Researcher: The target is a NUDIX hydrolase from Hyphomicrobiales: MTYSHPELEGSRQHDRVQKPADAATLILVRRDGGSPRVLMGQRHRSHAFMPNKYVFPGGRLDAADCRAAFARDLEEATLSKLSQRMRGRASIRKARGLALAAVRETFEEAGLLIGRRTPEELPDLSQLIFFMRAITPPGRTRRFDSRFFVAPAEVVGNLDQPIRNGSEELAEIRWVSLDEAFALDLPLITIDVLKRLKTHLDAGNLPSPGCPVSFQYQQGRTWRDEVL

The starting design is this minibinder: PDDFFNGEMDQEFKAYLSQFSDQELLDSMQEFREDLEEGEEDDIDSFNSLEYALYYFIYKGLGDNPEFQELFAFYQEIKSQ

Computed backbone of the complex, before any changes:
């Protein structure tokens, strides 16, 4: 077969130092049992990035996410915090796009419908809370500017259905208690997210739209942790 | 980033950047400069990325390169703001 394929053309090598890709992750929290649980999946062993690690549903922002429709918007405080300190030009469309990316990835990976009962309905973003942001340090092959959203599992319109398994991205997607989650093979940032989330859950609460958002990034030789 | 240019360089960082030619590094730095010039003061990653690439270029002994000198002058101007 003779065709122009990215792997067979000049796209096989990077000729530029990598910039972080915008990414979004959704942490669904279920509190209808003895202890809170979060939805996590294991990255496939063959995956080039963090194989075998347990992560939340999520992925890269697509341009289409910034144009996608929704039924209800994010809280104003959440939009404001998402728009702070964006790389490049600040954009409300990008802020909404990040939330919509998290929703899209959750459906693609786990089959869960956020704020809707059918795939044809528009998602409800109003209960997604921006919880944390982290930028992979420079000098890495794969870099992300990750936004972590938290939402109560009650917003899932099809929560009573079995979790869809066998996505291309994640295997063994399931609800895990926080105690169980801490025993899993987790990325360092995921451990920090869970620790901060646990503080809220131990107090009997989910994060609110106005909660401080931890923003972590490398500056020179110093790891910064600032508040949005 | 006090003392950034005087400290030891991260080995993972060296390994990553050694994959690029001198011109690829300069072109990358020009991209970071362009991002910063487009006026977003809070583009902290473009600033940090430029800073790391400049340091690596100095580490290679290429500080006399005219394009580097222009990029370094830009970096110093932005840093002082």
């Amino acid at each position: 077969m003779t065709y122009s394929h990215p792997e067979l053309e000049g796209s096989r090598q990077h000729d530029r130092v990598q910039k972080p890709a915008d990414a979004a992750t959704l942490i669904l929290v279920r509190r209808d049992g003895g202890s809170p649980r979060v939805l996590m999946g294991q990255r496939h062993r063959s995956h080039a990035f963090m194989p075998n690690k347990y992560v939340f549903p999520g992925g890269r922002l697509d341009a289409a996410d910034c144009r996608a429709a929704f039924a209800r918007d994010l809280e104003e405080a959440t939009l404001s915090k998402l728009s702070q300190r964006m790389r490049g030009r600040a954009s409300i469309r990008k802020a909404r796009g990040l939330a919509l990316a998290a929703v899209r990835e959750t459906f693609e990976e786990a089959g869960l419908l956020i704020g809707r009962r059918t795939p044809e309905e528009l998602p409800d973003l109003s209960q997604l809370i921006f919880f944390m942001r982290a930028i992979t340090p420079p000098g890495r092959t794969r870099r992300f500017d990750s936004r972590f959203f938290v939402a109560p599992a009650e917003v899932v319109g099809n929560l009573d259905q079995p979790i869809r398994n066998g996505s291309e991205e994640l295997a063994e997607i399931r609800w895990v208690s926080l105690d169980e989650a801490f025993a899993l093979d987790l990325p360092l940032i995921t451990i920090d997210v869970l620790k901060r989330l646990k503080t809220h859950l131990d107090a009997g609460n989910l994060p609110s739209p106005g909660c401080p958002v931890s923003f972590q990034y490398q500056q020179g030789r110093t790891w910064r942790d600032e508040v949005l | 980033p006090d003392d950034f240019f005087n400290g030891e360089m991260d080995q993972e960082f060296k390994a990553y950047l050694s994959q690029f030619s001198d011109q690829e590094l300069l072109d990358s730095m020009q991209e970071f400069r362009e991002d910063l010039e487009e006026g977003e003061e809070d583009d902290i990653d473009s600033f940090n990325s430029l800073e790391y690439a400049l340091y690596y270029f100095i580490y290679k002994g290429l500080g006399d390169n005219p394009e580097f000198q222009e990029l370094f002058a830009f970096y110093q101007e932005i840093k002082s703001q």

How does it sit?

Modeller: Its first two helices gather around the target's Asp15 to Lys19 loop, with Tyr16 also reaching the target's Gly139 to Thr141. Helix 3 and the opening loop meet the target's Tyr217 to Arg221. All structures and outcomes here are predictions, with no measured affinities behind them.

Researcher: In the first trial, is the binder's Phe13 to Thr mutation predicted to bind worse than the start?

Modeller: No, better, so it stays. Phe13 rests against the target's Gly139, whereas threonine hydrogen-bonds to neighbouring Arg140. A small polar group seems to suit this charged spot.

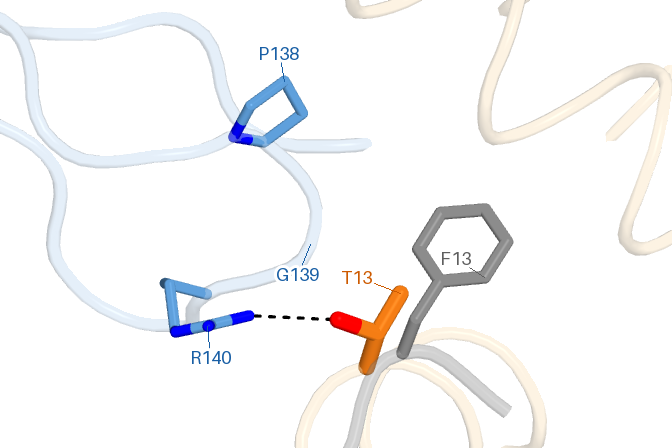
Phe13 to Thr near target Pro138, Gly139 and Arg140, with the old side chain gray, the new one orange and the target blue. Throughout, dashed lines are the polar contacts of just the one model drawn; a bond that most other predictions lack is treated as absent in the text.

Researcher: Say we add Phe20 to Leu and Glu31 to Gln. Predicted gain, loss or no change?

Modeller: Loss. Leucine keeps the contacts with target Asp15, Arg16 and Val17, but neutral glutamine gives up salt bridges to target Arg16 and Lys19. The missing charge may matter, though neither mutation is isolated.

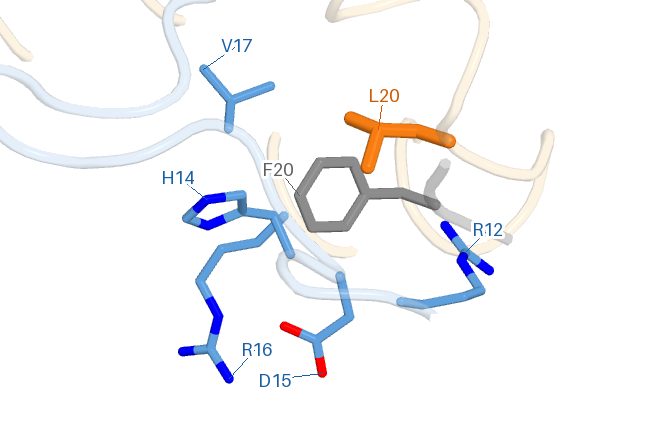
Phe20 to Leu beside target Asp15, Arg16 and Val17.

Researcher: Would Tyr52 to Lys make a stronger or weaker candidate?

Modeller: Weaker, by prediction. Tyrosine's hydrogen bond to the target's Gly220 backbone gives way to bonds with target Pro138 and Gln218. But lysine brings positive charge near target Arg140, and repulsion may outweigh them.

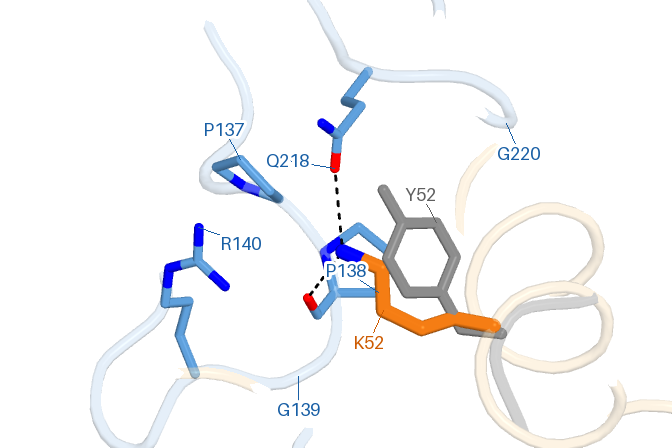
Tyr52 to Lys among target Pro138, Arg140, Gln218 and Gly220.

Researcher: What is expected of Leu17 to Phe with Glu24 to Gly?

Modeller: Likely improved binding, and both carry forward. The larger ring keeps leucine's contact with target Val17 and also reaches Gly139. Glycine largely withdraws from target Asp15, perhaps relieving acid-to-acid repulsion, and the binder's Ser21 now hydrogen-bonds to that aspartate.

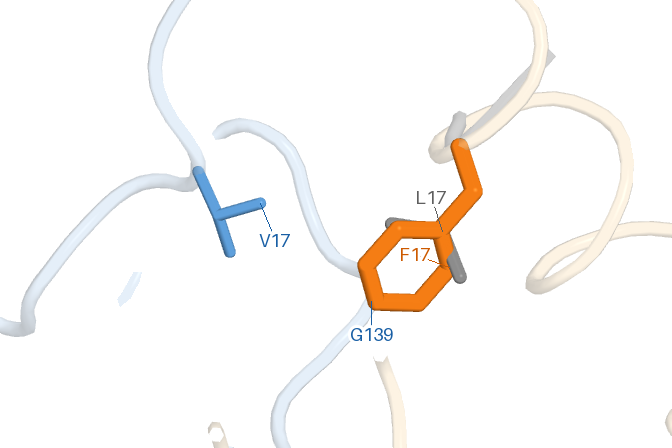
Leu17 to Phe beside target Val17 and Gly139.

Researcher: Does Phe20 to Tyr with Asp27 to Asn improve on the best design so far?

Modeller: No, it is a large predicted step backward. Tyrosine keeps phenylalanine's partners, but asparagine loses the salt bridges to target Arg12 and Arg16. I suspect the lost charge, without excluding the added hydroxyl.

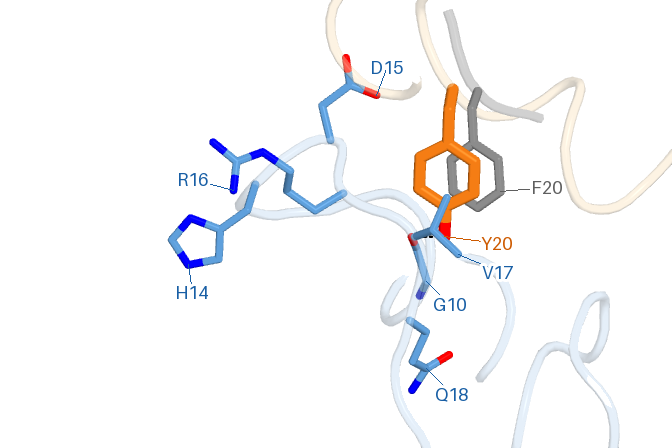
Phe20 to Tyr near target Asp15, Arg16 and Val17.

Researcher: Quick check on Pro1 to Val: predicted gain, loss or wash?

Modeller: Wash, so proline stays. Neither residue makes lasting contact with the target.

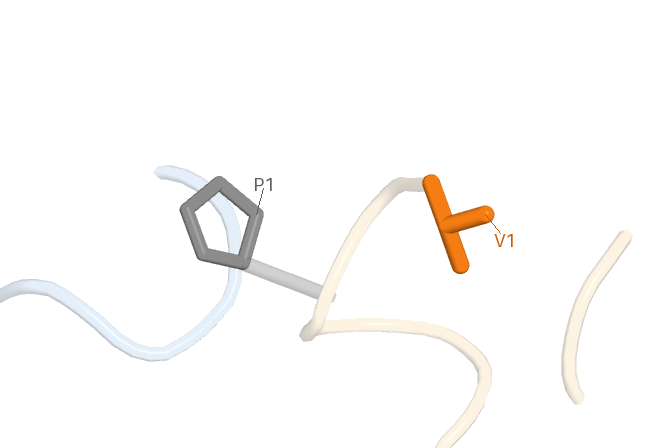
Pro1 to Val, with the old binder laid onto the new pose and no target residue close enough to draw.

Researcher: Is the combination of Ser28 to Asn, Glu31 to Met, Phe32 to Ala and Asp43 to Thr predicted to bind worse?

Modeller: Yes, far worse. Methionine cannot keep the salt bridge to target Arg16, and alanine loses phenylalanine's packing against target Val17 and Lys19. Asparagine adds a bond to the target's Asp15 backbone, but the binder's Ser21 loses its bonds there. Position 43 loses only marginal contact.

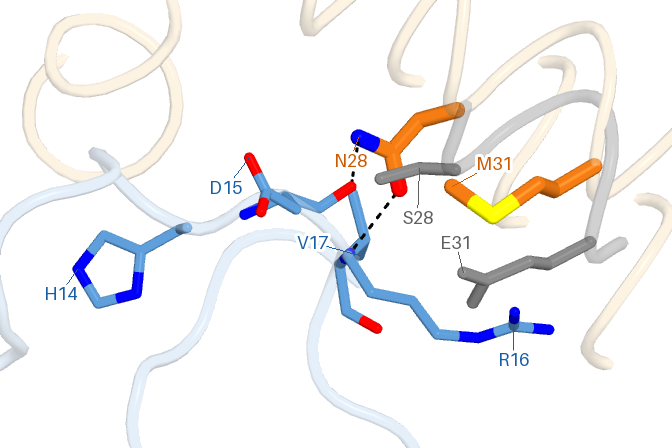
Ser28 to Asn and Glu31 to Met near target Asp15, Arg16 and Val17.

Researcher: Say we introduce Ser28 to Gln alone. How does the prediction move?

Modeller: A large loss. Glutamine keeps serine's bond to the target's Val17 backbone and adds contact with Arg16, yet the binder's Ser21 again lets go of target Asp15. The extra bulk probably crowds this loop.

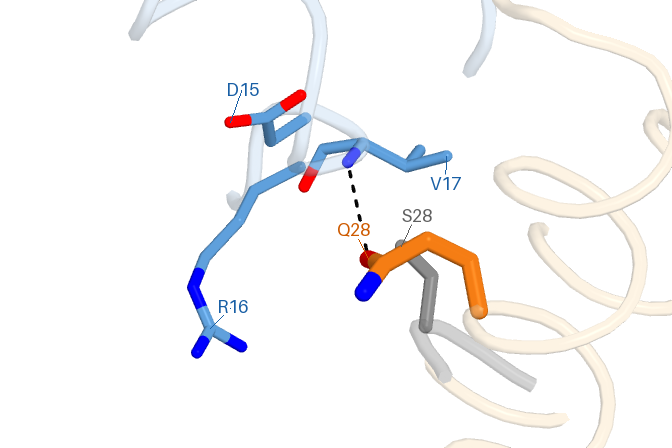
Ser28 to Gln beside target Asp15, Arg16 and Val17.

Researcher: Would Gln19 to His, Asp27 to Gln, Ile44 to Leu and Tyr52 to Val be stronger or weaker together?

Modeller: Much weaker, the prediction says. Position 27 loses its arginine salt bridges, and valine drops tyrosine's bond to target Gly220. Leucine adds target Phe215 to its Tyr217 contact, while histidine only grazes the target. The lost polar contacts plausibly dominate.

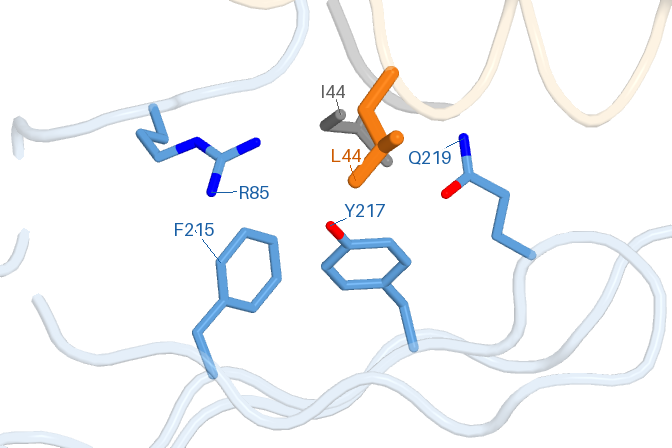
Ile44 to Leu near target Phe215 and Tyr217.

Researcher: Give me the expected outcome of Phe20 to Tyr with Ser28 to Val.

Modeller: Likely much impaired. Both original residues touch target Val17, but the variant has no reliable pose, so its contacts cannot explain the result.

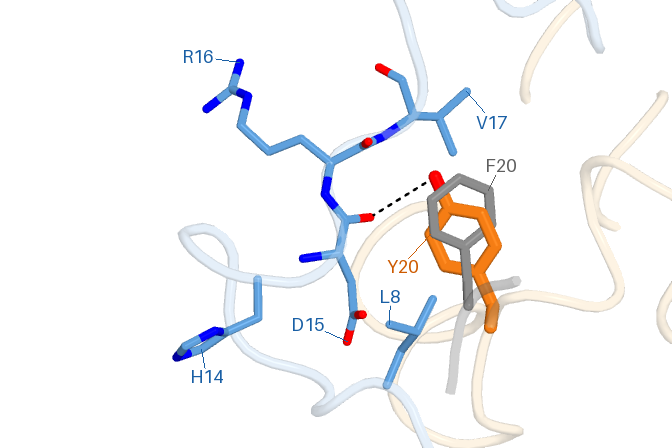
Phe20 to Tyr with target Asp15, Arg16 and Val17.

Researcher: Are Phe5 to Met, Glu8 to Asn, Tyr16 to Arg and Asn48 to Lys a predicted improvement?

Modeller: No, a big step backward, and the pose shifts. Arginine loses tyrosine's bond to the target's Gln18 backbone and, despite new bonds, sits beside the like-charged target Arg140. The other mutations give up, respectively, packing on target Gly220, a salt bridge to Arg221 and a bond to Gln218. Any could contribute.

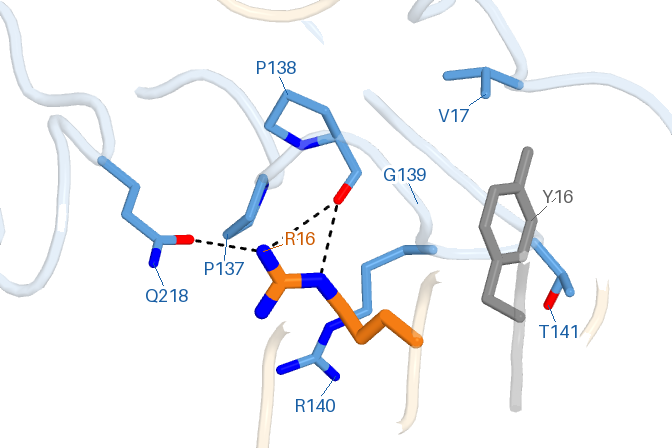
Tyr16 to Arg near target Pro138, Gly139, Arg140 and Gln218.

Researcher: Gly7 to Val with Glu31 to Asp: predicted gain, loss or wash?

Modeller: Gain, and both are kept. The shorter acid retains the salt bridge to target Arg16, while valine just brushes target Gly220. The binder's Glu12 actually loses its bridge to target Arg140, so the contacts don't explain this gain.

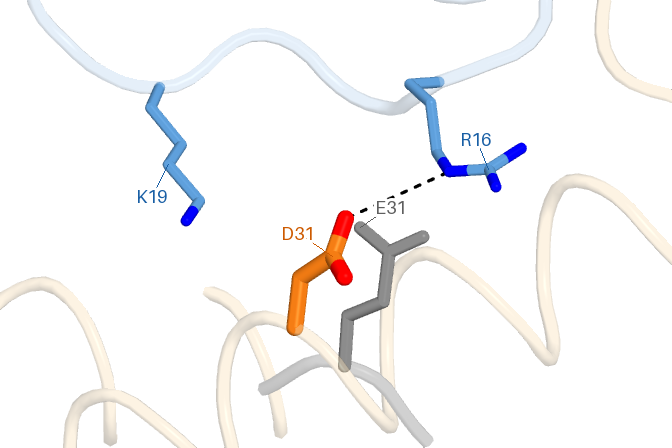
Glu31 to Asp near target Arg16 and Lys19.

Researcher: Is Glu12 to Leu with Tyr16 to Leu expected to bind worse than the best design so far?

Modeller: Yes, much worse. Leu12 hardly meets the target. Leu16 still touches target Gly139 and Arg140 but loses Gln18 and Thr141. Without tyrosine's reach and hydroxyl, it probably cannot tie the two target loops together.

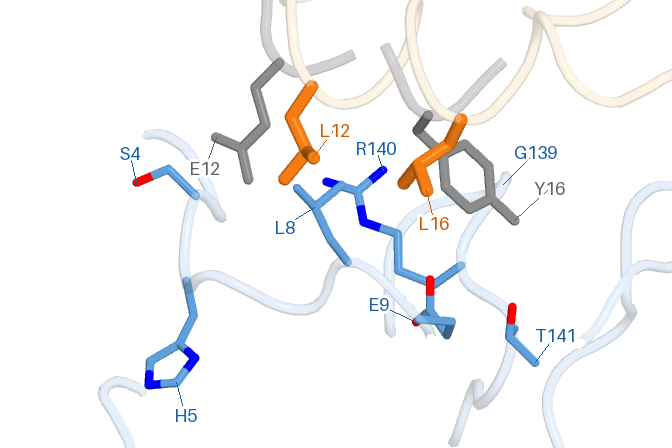
Tyr16 to Leu and Glu12 to Leu near target Gly139, Arg140 and Thr141.

Researcher: Say we combine Asn6 to Asp, Gly39 to Ala, Glu40 to Asp and Ala53 to Ile. What is predicted?

Modeller: A gain, and all are retained. Previously marginal positions engage the target: Asp6 against Gln219, Ala39 against Gly88, and Asp40 through a bond to the Ala90 backbone. Ile53 reaches target Val17, which alanine did not, adding hydrophobic contact. The credit cannot be divided.

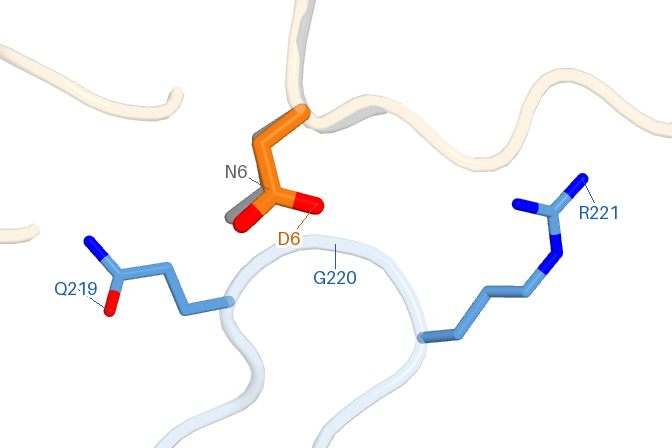
Asn6 to Asp beside target Gln219, Gly220 and Arg221.

Researcher: Would Tyr16 to Asp, Asp31 to Glu, Ile44 to Leu and Asn48 to Asp give a stronger or weaker candidate?

Modeller: Far weaker, as modelled, with a different pose. Asp16 loses tyrosine's contacts, though Glu31 still pairs with target Arg16. Leu44 leaves target Phe215 and Tyr217 for Lys94, and Asp48 trades target Gln218 for a salt bridge to Arg87. Losing those anchors may let the binder move.

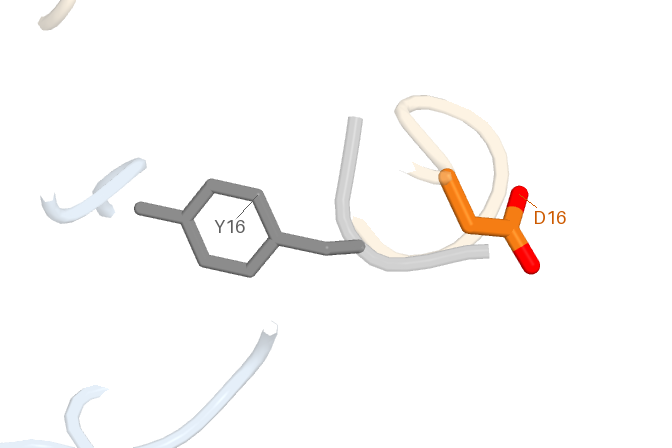
Tyr16 to Asp, with the old binder laid onto the new pose and no target residue close enough to draw.

Researcher: What is the expected outcome of Asp40 to Ala with Asp43 to Glu?

Modeller: Likely impaired. Alanine loses the bond to the target's Ala90 backbone, and glutamate keeps touching target Arg87 but loses the Gly88 bond. Short acids seem to fit this backbone better.

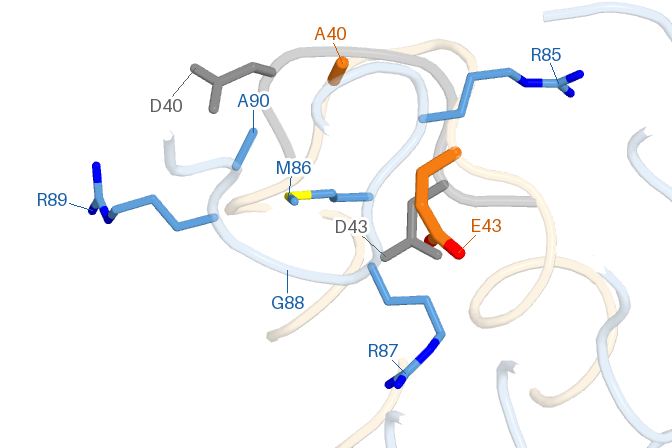
Asp43 to Glu and Asp40 to Ala along the target's Arg85 to Ala90 loop.

Researcher: Which design comes out best overall?

Modeller: The one carrying Asp6, Val7, Thr13, Phe17, Gly24, Asp31, Ala39, Asp40 and Ile53. It has a confident modelled interface and is predicted to bind far better than the start: PDDFFDVEMDQETKAYFSQFSDQGLLDSMQDFREDLEEADEDDIDSFNSLEYILYYFIYKGLGDNPEFQELFAFYQEIKSQ

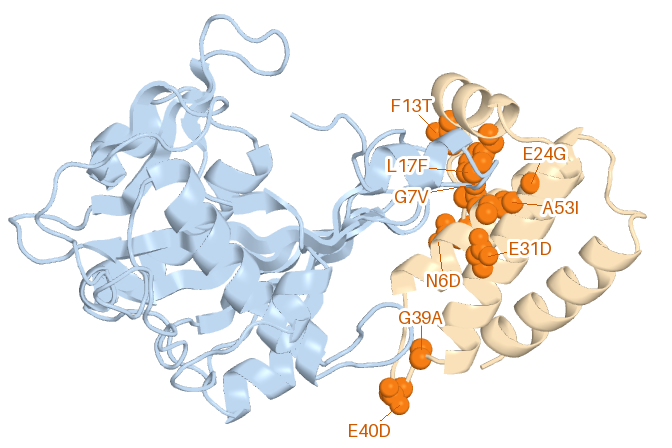
The final complex, with the target pale blue, the binder pale orange and side chains that differ from the start as orange spheres.

Researcher: So what does this target want from a binder?

Modeller: The predictions favor an acidic face around a hydrophobic centre. The binder's Phe17, Phe20, Phe32 and Ile53 surround target Val17, with a small Ser28 bonding to its backbone and Ser21 holding target Asp15. Binder Asp27 and Asp31 pair with target Arg16, while Asp40 and Asp43 bond to the backbone of the target's Arg85 to Ala90 loop. Binder Tyr16 spans two target loops, and Ile44, Asn48 and Tyr52 form the helix 3 contact.

They disfavor extra bulk at binder position 28 and positive charge near target Arg140. Replacing Tyr16 or neutralizing position 27 or 31 also looks costly, although those changes always come with other mutations.